The starting design was an antibody Fv modelled against a DUF7848 domain-containing protein from Streptomyces. Its heavy chain (HC) sat against a helical stretch and the loop leading into it, while its light chain (LC) covered that loop and a neighbouring strand. All structures and binding effects described here were computed, not measured.

Target: MTRSVLRFVTHRIRQHPDTDVTFEAECLNCDWTATPSTDGAAVDLDCMRHTGRTEHGGFRRVCTSFALVERAE

Starting design: VH: EVQLVESGGGLVQPGGSLRLSCAASGFTFSEEHMSWVRQAPGKGLEWVSVIYITGSTKYADSVKGRFTISRHNSKNTLYLQMNSLRAEDTAVYYCARLEGYFDVWGQGTTVTVSS VL: DIVMTQSPSFLSASVGDRVTITCRASQGVNSKYLAWYQQKPGKAPKLLIYAASKLQSGVPSRFSGSGSGTEFTLTISSLQPEDFATYYCQQIGAGYPYTFGQGTKLEIK

Predicted structure:
């Protein structure tokens, strides 16, 4: 009847199949933001071009992912 | 002056193909993400595709597998290859620069898909 | 997909009126990735507001934007005859596709 029994079941974790890993960046010296996308290299290149235009060198970078935990067996 | 000029629109039968071009000037084309946005007659704006400065691409579900975005950086030109065209692809197609937002737009080229 | 729903779909107003257009997102949108566009008949869209509240260069100060989360507004503080257009909100956040609102057509009485 009850679920008071402690039980260990093998699980695995993976990227949630209905989601993407996304990348964002914003300048720490002004209100500029990179174009957000699933292409982290493109976001980083946006930041480097911003530095070339402005001499601003600091950025907050965000990588977002969603996970799905499923029973392995 | 920053400018985008689309060309290649026209009348085509369903199932046909068409290639759109967008000539860019007044900025360093290779350093900018580029996109296509379309507008069906009397309707709102619909994003179609983007190509990033890395060369990676994304597509709206409605065109995935049928349309291909590409760029030729030394020619300052963006392309949209449209295959297996359908009546619902009838629209004005805009080329747009993506600098976090669509900050520069062309005037559009008209694609009509009709029997 | 994030659905952007504008209200009203049509608006008729007089020169000098204060006009407010609302854009609602089906889920939270980072205001840094929310934009407004103006499109006059037969013309391409023009970027008006970026990052929900910042005016694009050359846009008159009578335009303003605000909001966060799921609700954003575009306000014209004193309507001018040249403001006859259709207005679109758009999100360009991490959620693909980049979605536009359906548009709000503004007519001047």
């Amino acid at each position: 009847m009850t679920r008071s029994v402690l039980r260990f079941v093998t699980h695995r974790i993976r990227q949630h199949p209905d989601t993407d890993v996304t990348f964002e960046a914003e300048c720490l010296n002004c209100d500029w933001t990179a174009t957000p996308s699933t292409d982290g290299a493109a976001v980083d290149l946006d930041c480097m071009r911003h530095t070339g235009r402005t001499e601003h060198g600091g950025f907050r970078r965000v990588c977002t992912s969603f996970a799905l935990v499923e029973r392995a067996e | 002056e920053v400018q985008l000029v689309e060309s290649g629109g026209g009348l085509v039968q369903p199932g046909g193909s068409l290639r759109l071009s967008c000539a860019a000037s007044g900025f360093t084309f290779s350093e900018e993400h580029m996109s296509w946005v379309r507008q069906a007659p009397g309707k709102g704006l619909e994003w179609v595709s983007v190509i990033y400065i890395t060369g990676s691409t994304k597509y709206a579900d409605s065109v995935k597998g049928r349309f291909t975005i590409s760029r030729h950086n030394s020619k300052n030109t963006l392309y949209l290859q449209m295959n297996s065209l359908r009546a619902e692809d009838t629209a004005v197609y805009y080329c747009a620069r993506l600098e976090g937002y669509f900050d520069v737009w062309g005037q559009g080229t008209t694609v009509t898909v009709s029997s | 997909d994030i659905v952007m729903t504008q209200s009203p779909s049509f608006l008729s107003a007089s020169v000098g009126d204060r006009v407010t257009i609302t854009c609602r997102a089906s889920q939270g949108v980072n205001s840094k990735y929310l934009a407004w566009y103006q499109q006059k008949p037969g013309k391409a869209p023009k970027l008006l507001i970026y990052a929900a509240s910042k005016l694009q260069s050359g846009v008159p100060s009578r335009f303003s934007g605000s909001g966060s989360g799921t609700e954003f507004t575009l306000t014209i503080s004193s309507l001018q005859p040249e403001d006859f257009a259709t207005y679109y909100c758009q999100q360009i956040g991490a959620g693909y596709p980049y979605t536009f609102g359906q548009g709000t057509k503004l007519e001047i009485k």

Numbering is sequential along each chain, and residues without an HC or LC label are the target's. Along the helix, HC Glu31 paired with Arg49, HC Glu32 and HC Glu99 paired with Arg53, and HC His33 hydrogen-bonded to Asp46. HC Thr54 and HC Ser56 bonded to Asp39, and LC Tyr33 to Glu24. This design was the first reference, meaning the best so far, on which new swaps were made.

The first design combined HC Ser30Gln, HC Lys58Arg, HC Leu98His and HC Glu99Tyr. Its predicted affinity, compared with that of the reference, was lower. HC position 30 stayed off the target, HC His98 still lay against Thr35, and HC Arg58 kept the salt bridge to Asp20 while adding contact with Thr38. HC Tyr99 gave up the bridge to Arg53 and only grazed the surface. That loss may have contributed, but the swaps were not separated.

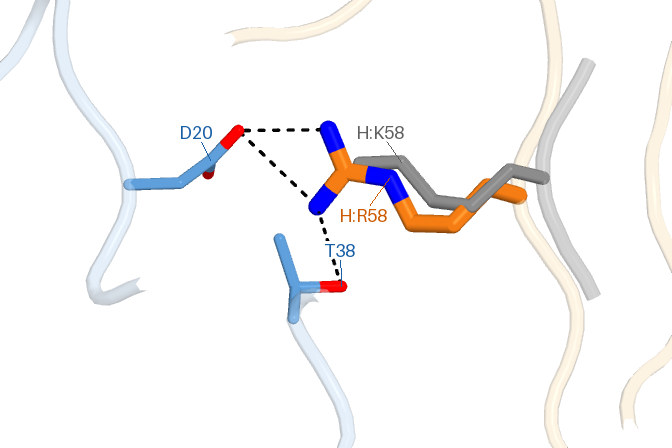
HC Lys58Arg beside target Asp20 and Thr38, with the old side chain gray, the new one orange and target residues blue. In every panel, a dashed line is a polar contact in that particular model; the text counts only contacts that most of the models share.

After HC Tyr52Thr and LC Tyr33Trp, computed affinity stood below that of the reference. HC Thr52 traded packing on Ser37 and Ala42 for a hydrogen bond to Asp39, and HC Ser56 lost its own bond to that aspartate. LC Trp33 still covered Glu24 and Pro36 but, lacking tyrosine's hydroxyl, no longer bonded to Glu24. Either change could have been costly.

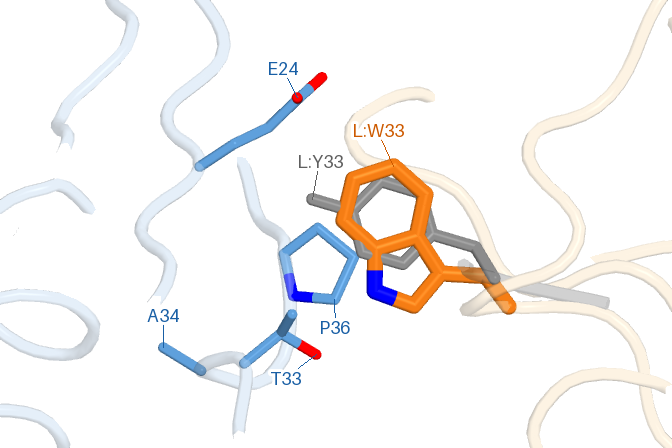
LC Tyr33Trp with target Glu24, Thr33, Ala34 and Pro36.

Benchmarked against the reference, the HC Gly100Leu design ranked higher for predicted binding. Glycine had offered only a backbone hydrogen bond to Thr35. Leucine kept it and laid its side chain against Thr33 and Pro36, probably covering loop surface that glycine had left bare. This design became the reference.

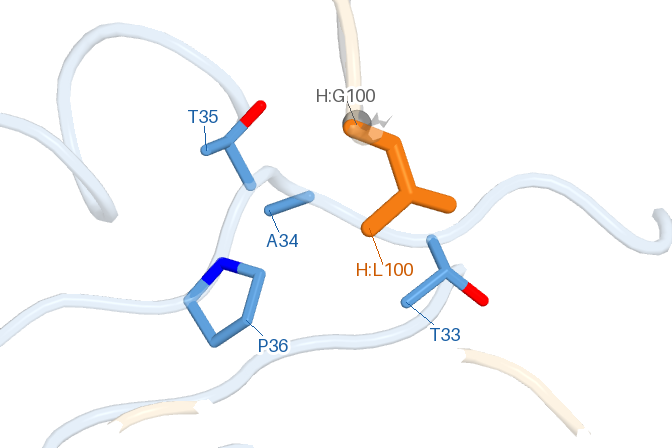
HC Gly100Leu with the target loop from Thr33 to Pro36.

In the HC Thr54Gln design, modelled recognition of the target was far poorer than in the reference. Threonine had bonded to Asp39 while nestling against Ala41 and Ala42. The variant could not be placed reliably, so its contacts are unknown, but glutamine may have been too long for so close a fit.

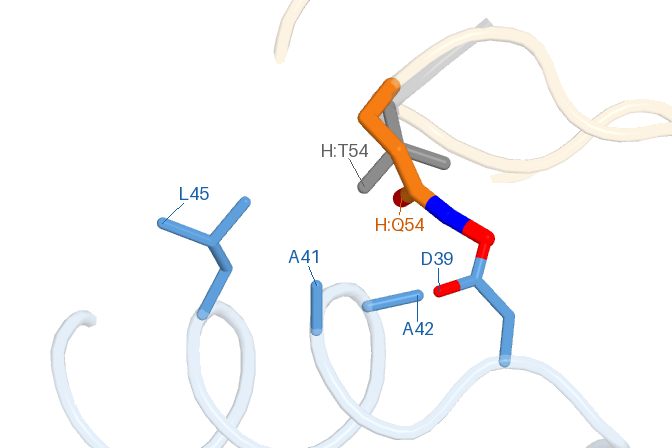
HC Thr54Gln near target Asp39, Ala41, Ala42 and Leu45.

When HC Leu100Pro went into the binder, predicted affinity roughly held. Proline, which has no backbone NH to donate, rested on Thr35 without the hydrogen bond or leucine's contacts with Thr33 and Pro36. Salt bridges from HC Glu31 to Arg49 and HC Glu99 to Arg53, absent from the reference's model, reappeared and perhaps compensated. Leucine was retained.

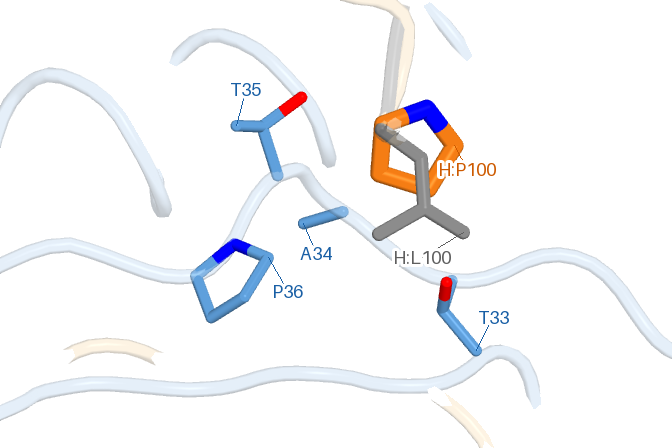
HC Leu100Pro with target Thr33, Ala34, Thr35 and Pro36.

Pairing HC His33Lys with LC Tyr98Leu gave a computed affinity far lower than the reference's. HC His33 had pressed on Thr35 and bonded to Asp46, whereas LC Tyr98 had only brushed Pro36. No dependable bound arrangement emerged. The histidine seems the greater loss, since a flexible lysine can complement an acid without replacing a ring's packing, but neither swap was tested alone.

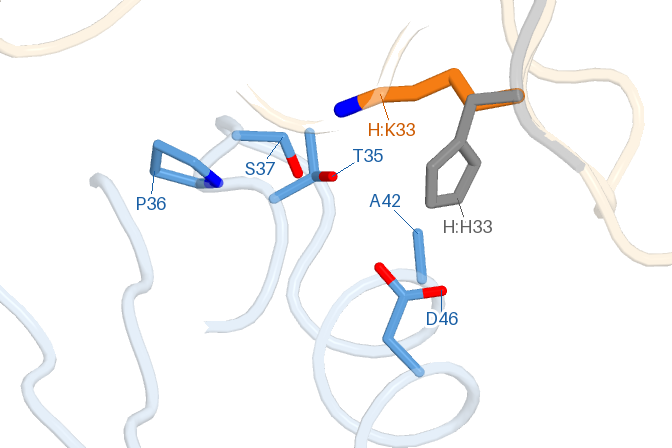
HC His33Lys overlaid on the earlier pose, near target Thr35, Ala42 and Asp46.

Predicted affinity after LC Gly93Phe and LC Tyr96Leu stood about level with that of the reference, which stayed in place. LC Gly93 had skimmed Pro36 and LC Tyr96 had leaned on Thr38, but neither replacement made a lasting contact. The tyrosine's packing therefore looked dispensable.

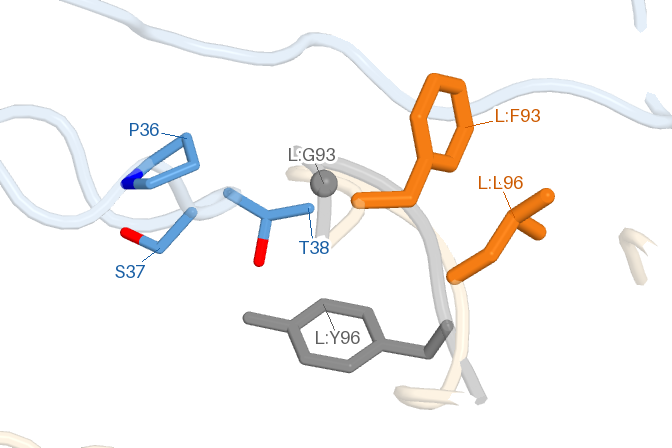
LC Tyr96Leu and LC Gly93Phe with target Pro36, Ser37 and Thr38.

Set against the reference, the design carrying LC Leu34Phe, LC Gly93Tyr, LC Tyr96Gly and LC Pro97Leu ranked higher for modelled binding. The new residues did little directly: LC Phe34 and LC Leu97 stayed clear of the target, while LC Tyr93 and LC Gly96 merely grazed it. Nearby, however, LC Ala94 exchanged packing on Thr22 for a backbone-to-backbone hydrogen bond with Ser37. Moving a glycine and removing a proline changes the shapes a loop can adopt, which may have allowed that bond. All four swaps entered the reference.

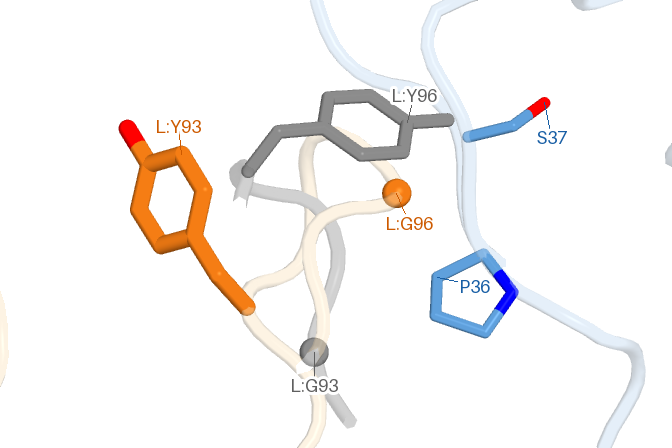
LC Tyr96Gly and LC Gly93Tyr near target Pro36 and Ser37, with the old binder overlaid on the new pose.

With LC Tyr33Glu, predicted recognition was far poorer than in the reference. Tyrosine had bonded to Glu24 and lain across Thr33 and Pro36. The variant had no trustworthy placement, plausibly because it both removed the ring and brought a negative charge up to the acidic Glu24.

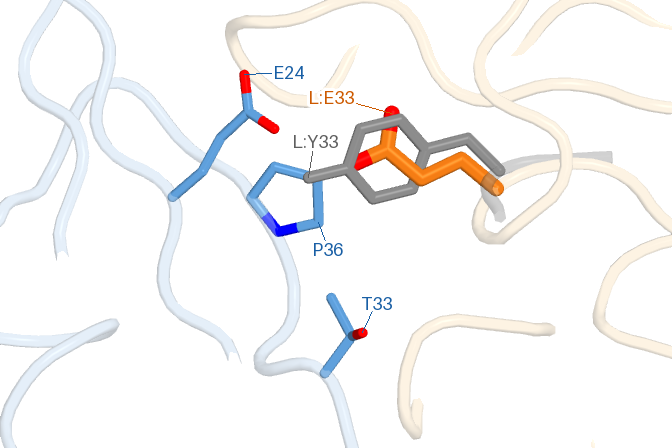
LC Tyr33Glu with target Glu24, Thr33 and Pro36.

When HC Tyr52Lys, LC Tyr33Val, LC Ala94Tyr and LC Tyr98Leu went in together, expected affinity fell sharply. The old residues had surrounded the target loop, with HC Tyr52 on Ser37, LC Ala94 bonded to its backbone, LC Tyr33 spanning Glu24 and Pro36, and LC Tyr98 at the fringe. Without a reliable complex to inspect, the lost LC Tyr33 ring and added bulk at LC position 94 were only suspects.

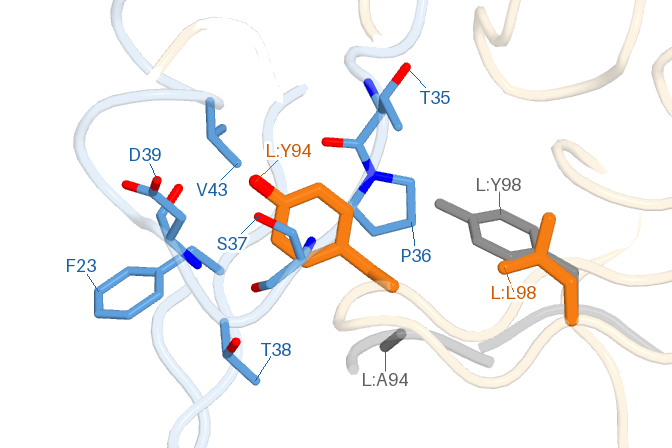
LC Ala94Tyr and LC Tyr98Leu overlaid on the earlier pose, near target Phe23, Thr35 to Asp39, and Val43.

The next design carried HC His33Met, HC Ile53Phe, LC Lys32Arg and LC Tyr33Asn. Its modelled affinity was far lower than the reference's. The swaps removed the rings that bonded to Asp46 and Glu24, enlarged the side chain on Leu45 and reshaped the positive partner of Glu26. How the variant would sit was uncertain, and no single swap could be blamed.

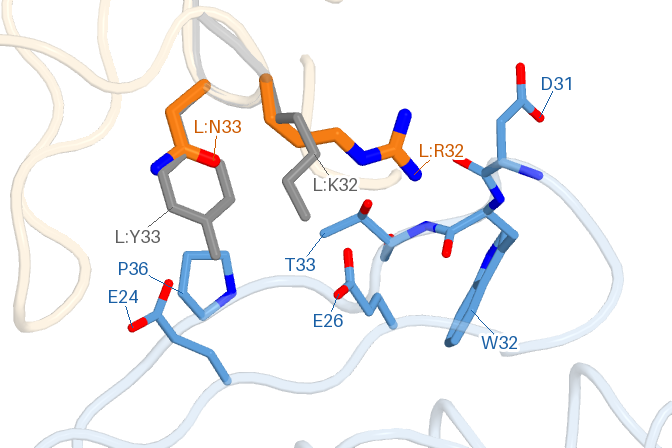
LC Lys32Arg and LC Tyr33Asn overlaid on the earlier pose, near target Glu24, Glu26, Thr33 and Pro36.

After HC Glu99Asp, computed affinity stood roughly level with that of the reference. Glutamate had bridged to Arg49 and Arg53, whereas the shorter aspartate only brushed Thr35, and LC Ala94 also lost its bond to Ser37. The contacts do not explain why this cost so little. Glutamate stayed.

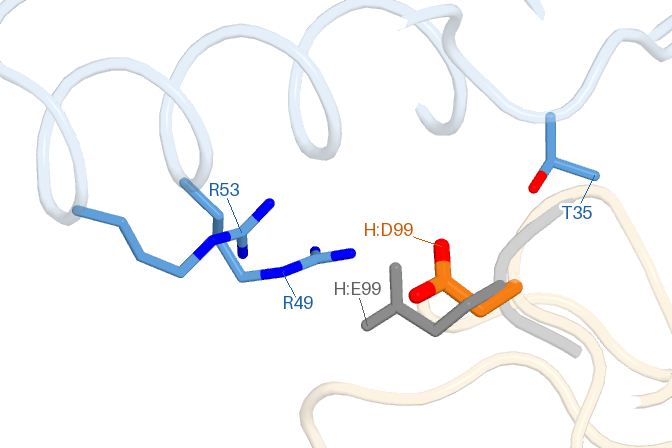
HC Glu99Asp with target Thr35, Arg49 and Arg53.

Benchmarked against the reference, the design with HC Glu32Tyr and HC Thr54Phe ranked far lower for predicted binding. The first swap removed a charge partner of Arg53, and the second replaced Asp39's small hydrogen-bonding partner with a bulky ring. No credible pose resulted. As with glutamine earlier, crowding at HC position 54 was a possible cause.

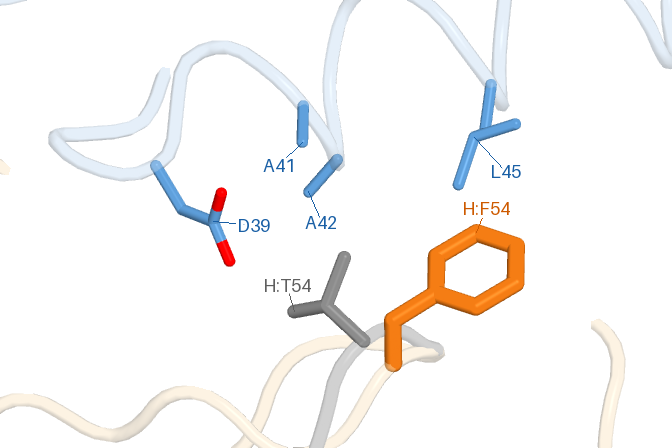
HC Thr54Phe near target Asp39, Ala41, Ala42 and Leu45.

In the design combining HC Glu32Pro, HC Glu99Phe, LC Tyr33Phe and LC Gly95Asn, modelled recognition was far poorer than in the reference. Both HC swaps erased salt bridges to the helix. LC Phe33 preserved the ring's packing but not its bond to Glu24, LC Asn95 remained peripheral, and LC Ala94 lost hold of Glu24 and Ser37. The polar losses probably added up.

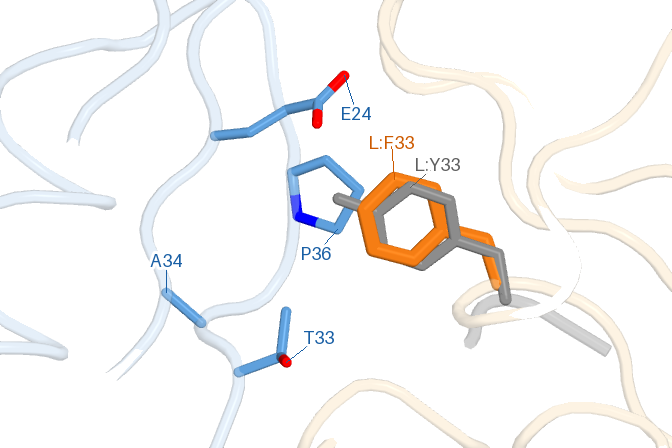
LC Tyr33Phe with target Glu24, Thr33, Ala34 and Pro36.

When HC Tyr52Leu and HC Lys58Arg were put into the binder, predicted affinity rose. HC Leu52 released Ser37 but kept its contact with Ala42. HC Lys58 had by now been only skimming Asp20, and arginine formed a salt bridge there. LC Tyr93 also gained packing and a hydrogen bond on Asp20, and HC Ser56 settled against Asp39. The same arginine had appeared in the first, lower-ranked design, so any benefit from it was apparently masked there or depended on its neighbours. This pair was carried into the reference.

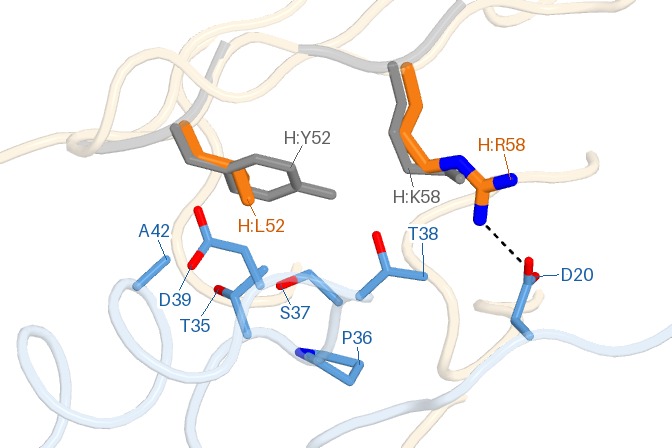
HC Tyr52Leu and HC Lys58Arg with target Asp20, Thr35 to Asp39, and Ala42.

With HC Glu99Arg, LC Tyr33His, LC Lys54Arg and LC Gly96Glu, computed affinity was far lower than the reference's. HC Arg99 put a positive charge beside Arg53, likely turning attraction into repulsion. LC His33 lacked the bond to Glu24, and both HC Arg58 and LC Tyr93 let go of Asp20. LC Arg54 maintained the bridge to Asp31, and LC Glu96 added hydrogen bonds to Ser37 and Thr38, but the gains evidently fell short of the losses.

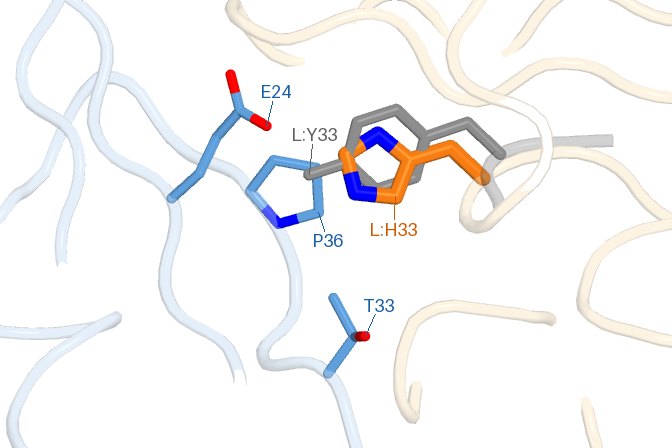
LC Tyr33His with target Glu24, Thr33 and Pro36.

Predicted affinity after LC Ala94Phe stood below that of the reference. Alanine had fitted against Thr22 and Glu24 while its backbone bonded to Ser37. Phenylalanine scarcely reached Thr22, the Ser37 bond passed to LC Gly95, and LC Tyr93 lost Asp20. The larger side chain seems to have displaced the loop.

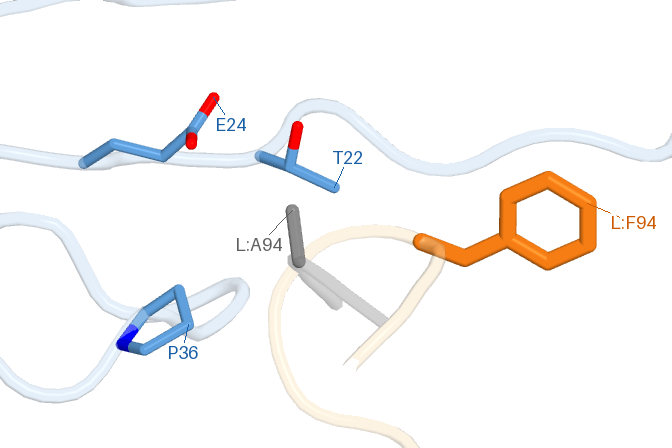
LC Ala94Phe with target Thr22, Glu24 and Pro36.

The best design overall carried HC Tyr52Leu, HC Lys58Arg and HC Gly100Leu, together with LC Leu34Phe, LC Gly93Tyr, LC Tyr96Gly and LC Pro97Leu. It ranked far above the start for predicted binding, and its interface was modelled with confidence.

Final design: VH: EVQLVESGGGLVQPGGSLRLSCAASGFTFSEEHMSWVRQAPGKGLEWVSVILITGSTRYADSVKGRFTISRHNSKNTLYLQMNSLRAEDTAVYYCARLELYFDVWGQGTTVTVSS VL: DIVMTQSPSFLSASVGDRVTITCRASQGVNSKYFAWYQQKPGKAPKLLIYAASKLQSGVPSRFSGSGSGTEFTLTISSLQPEDFATYYCQQIYAGGLYTFGQGTKLEIK

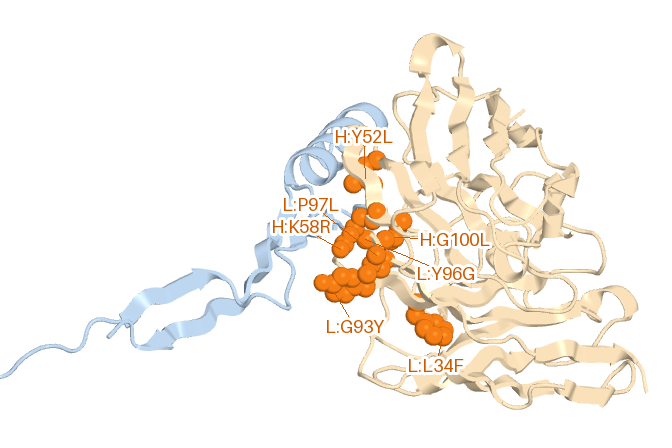
The final complex, with the target pale blue, the binder pale orange and side chains that differ from the start as orange spheres.

For this target, the predictions favored matched charges around a closely packed loop. Acidic HC Glu31 and HC Glu99 faced Arg49 and Arg53, with aspartate tolerated at HC position 99, while basic HC Arg58, LC Lys32 and LC Lys54 faced Asp20, Glu26 and Asp31. Nonpolar HC Leu52 and HC Ile53 covered Ala42 and Leu45, and HC Leu98 and HC Leu100 covered Thr35 and Thr33. Leucine at HC position 100 was the only gain traced to a single swap, and proline did about as well. Hydrogen bonds came from HC His33 to Asp46, small HC Thr54 and HC Ser56 to Asp39, LC Tyr33 to Glu24, LC Tyr93 to Asp20, and the backbone of LC Ala94 to Ser37.

The predictions argued against larger side chains at HC position 54 or LC position 94, and against an acid at LC position 33, where every design without tyrosine ranked lower. Less certainly, because those swaps came in groups, they also disfavored replacing HC His33 or putting an aromatic or positive residue at HC position 99.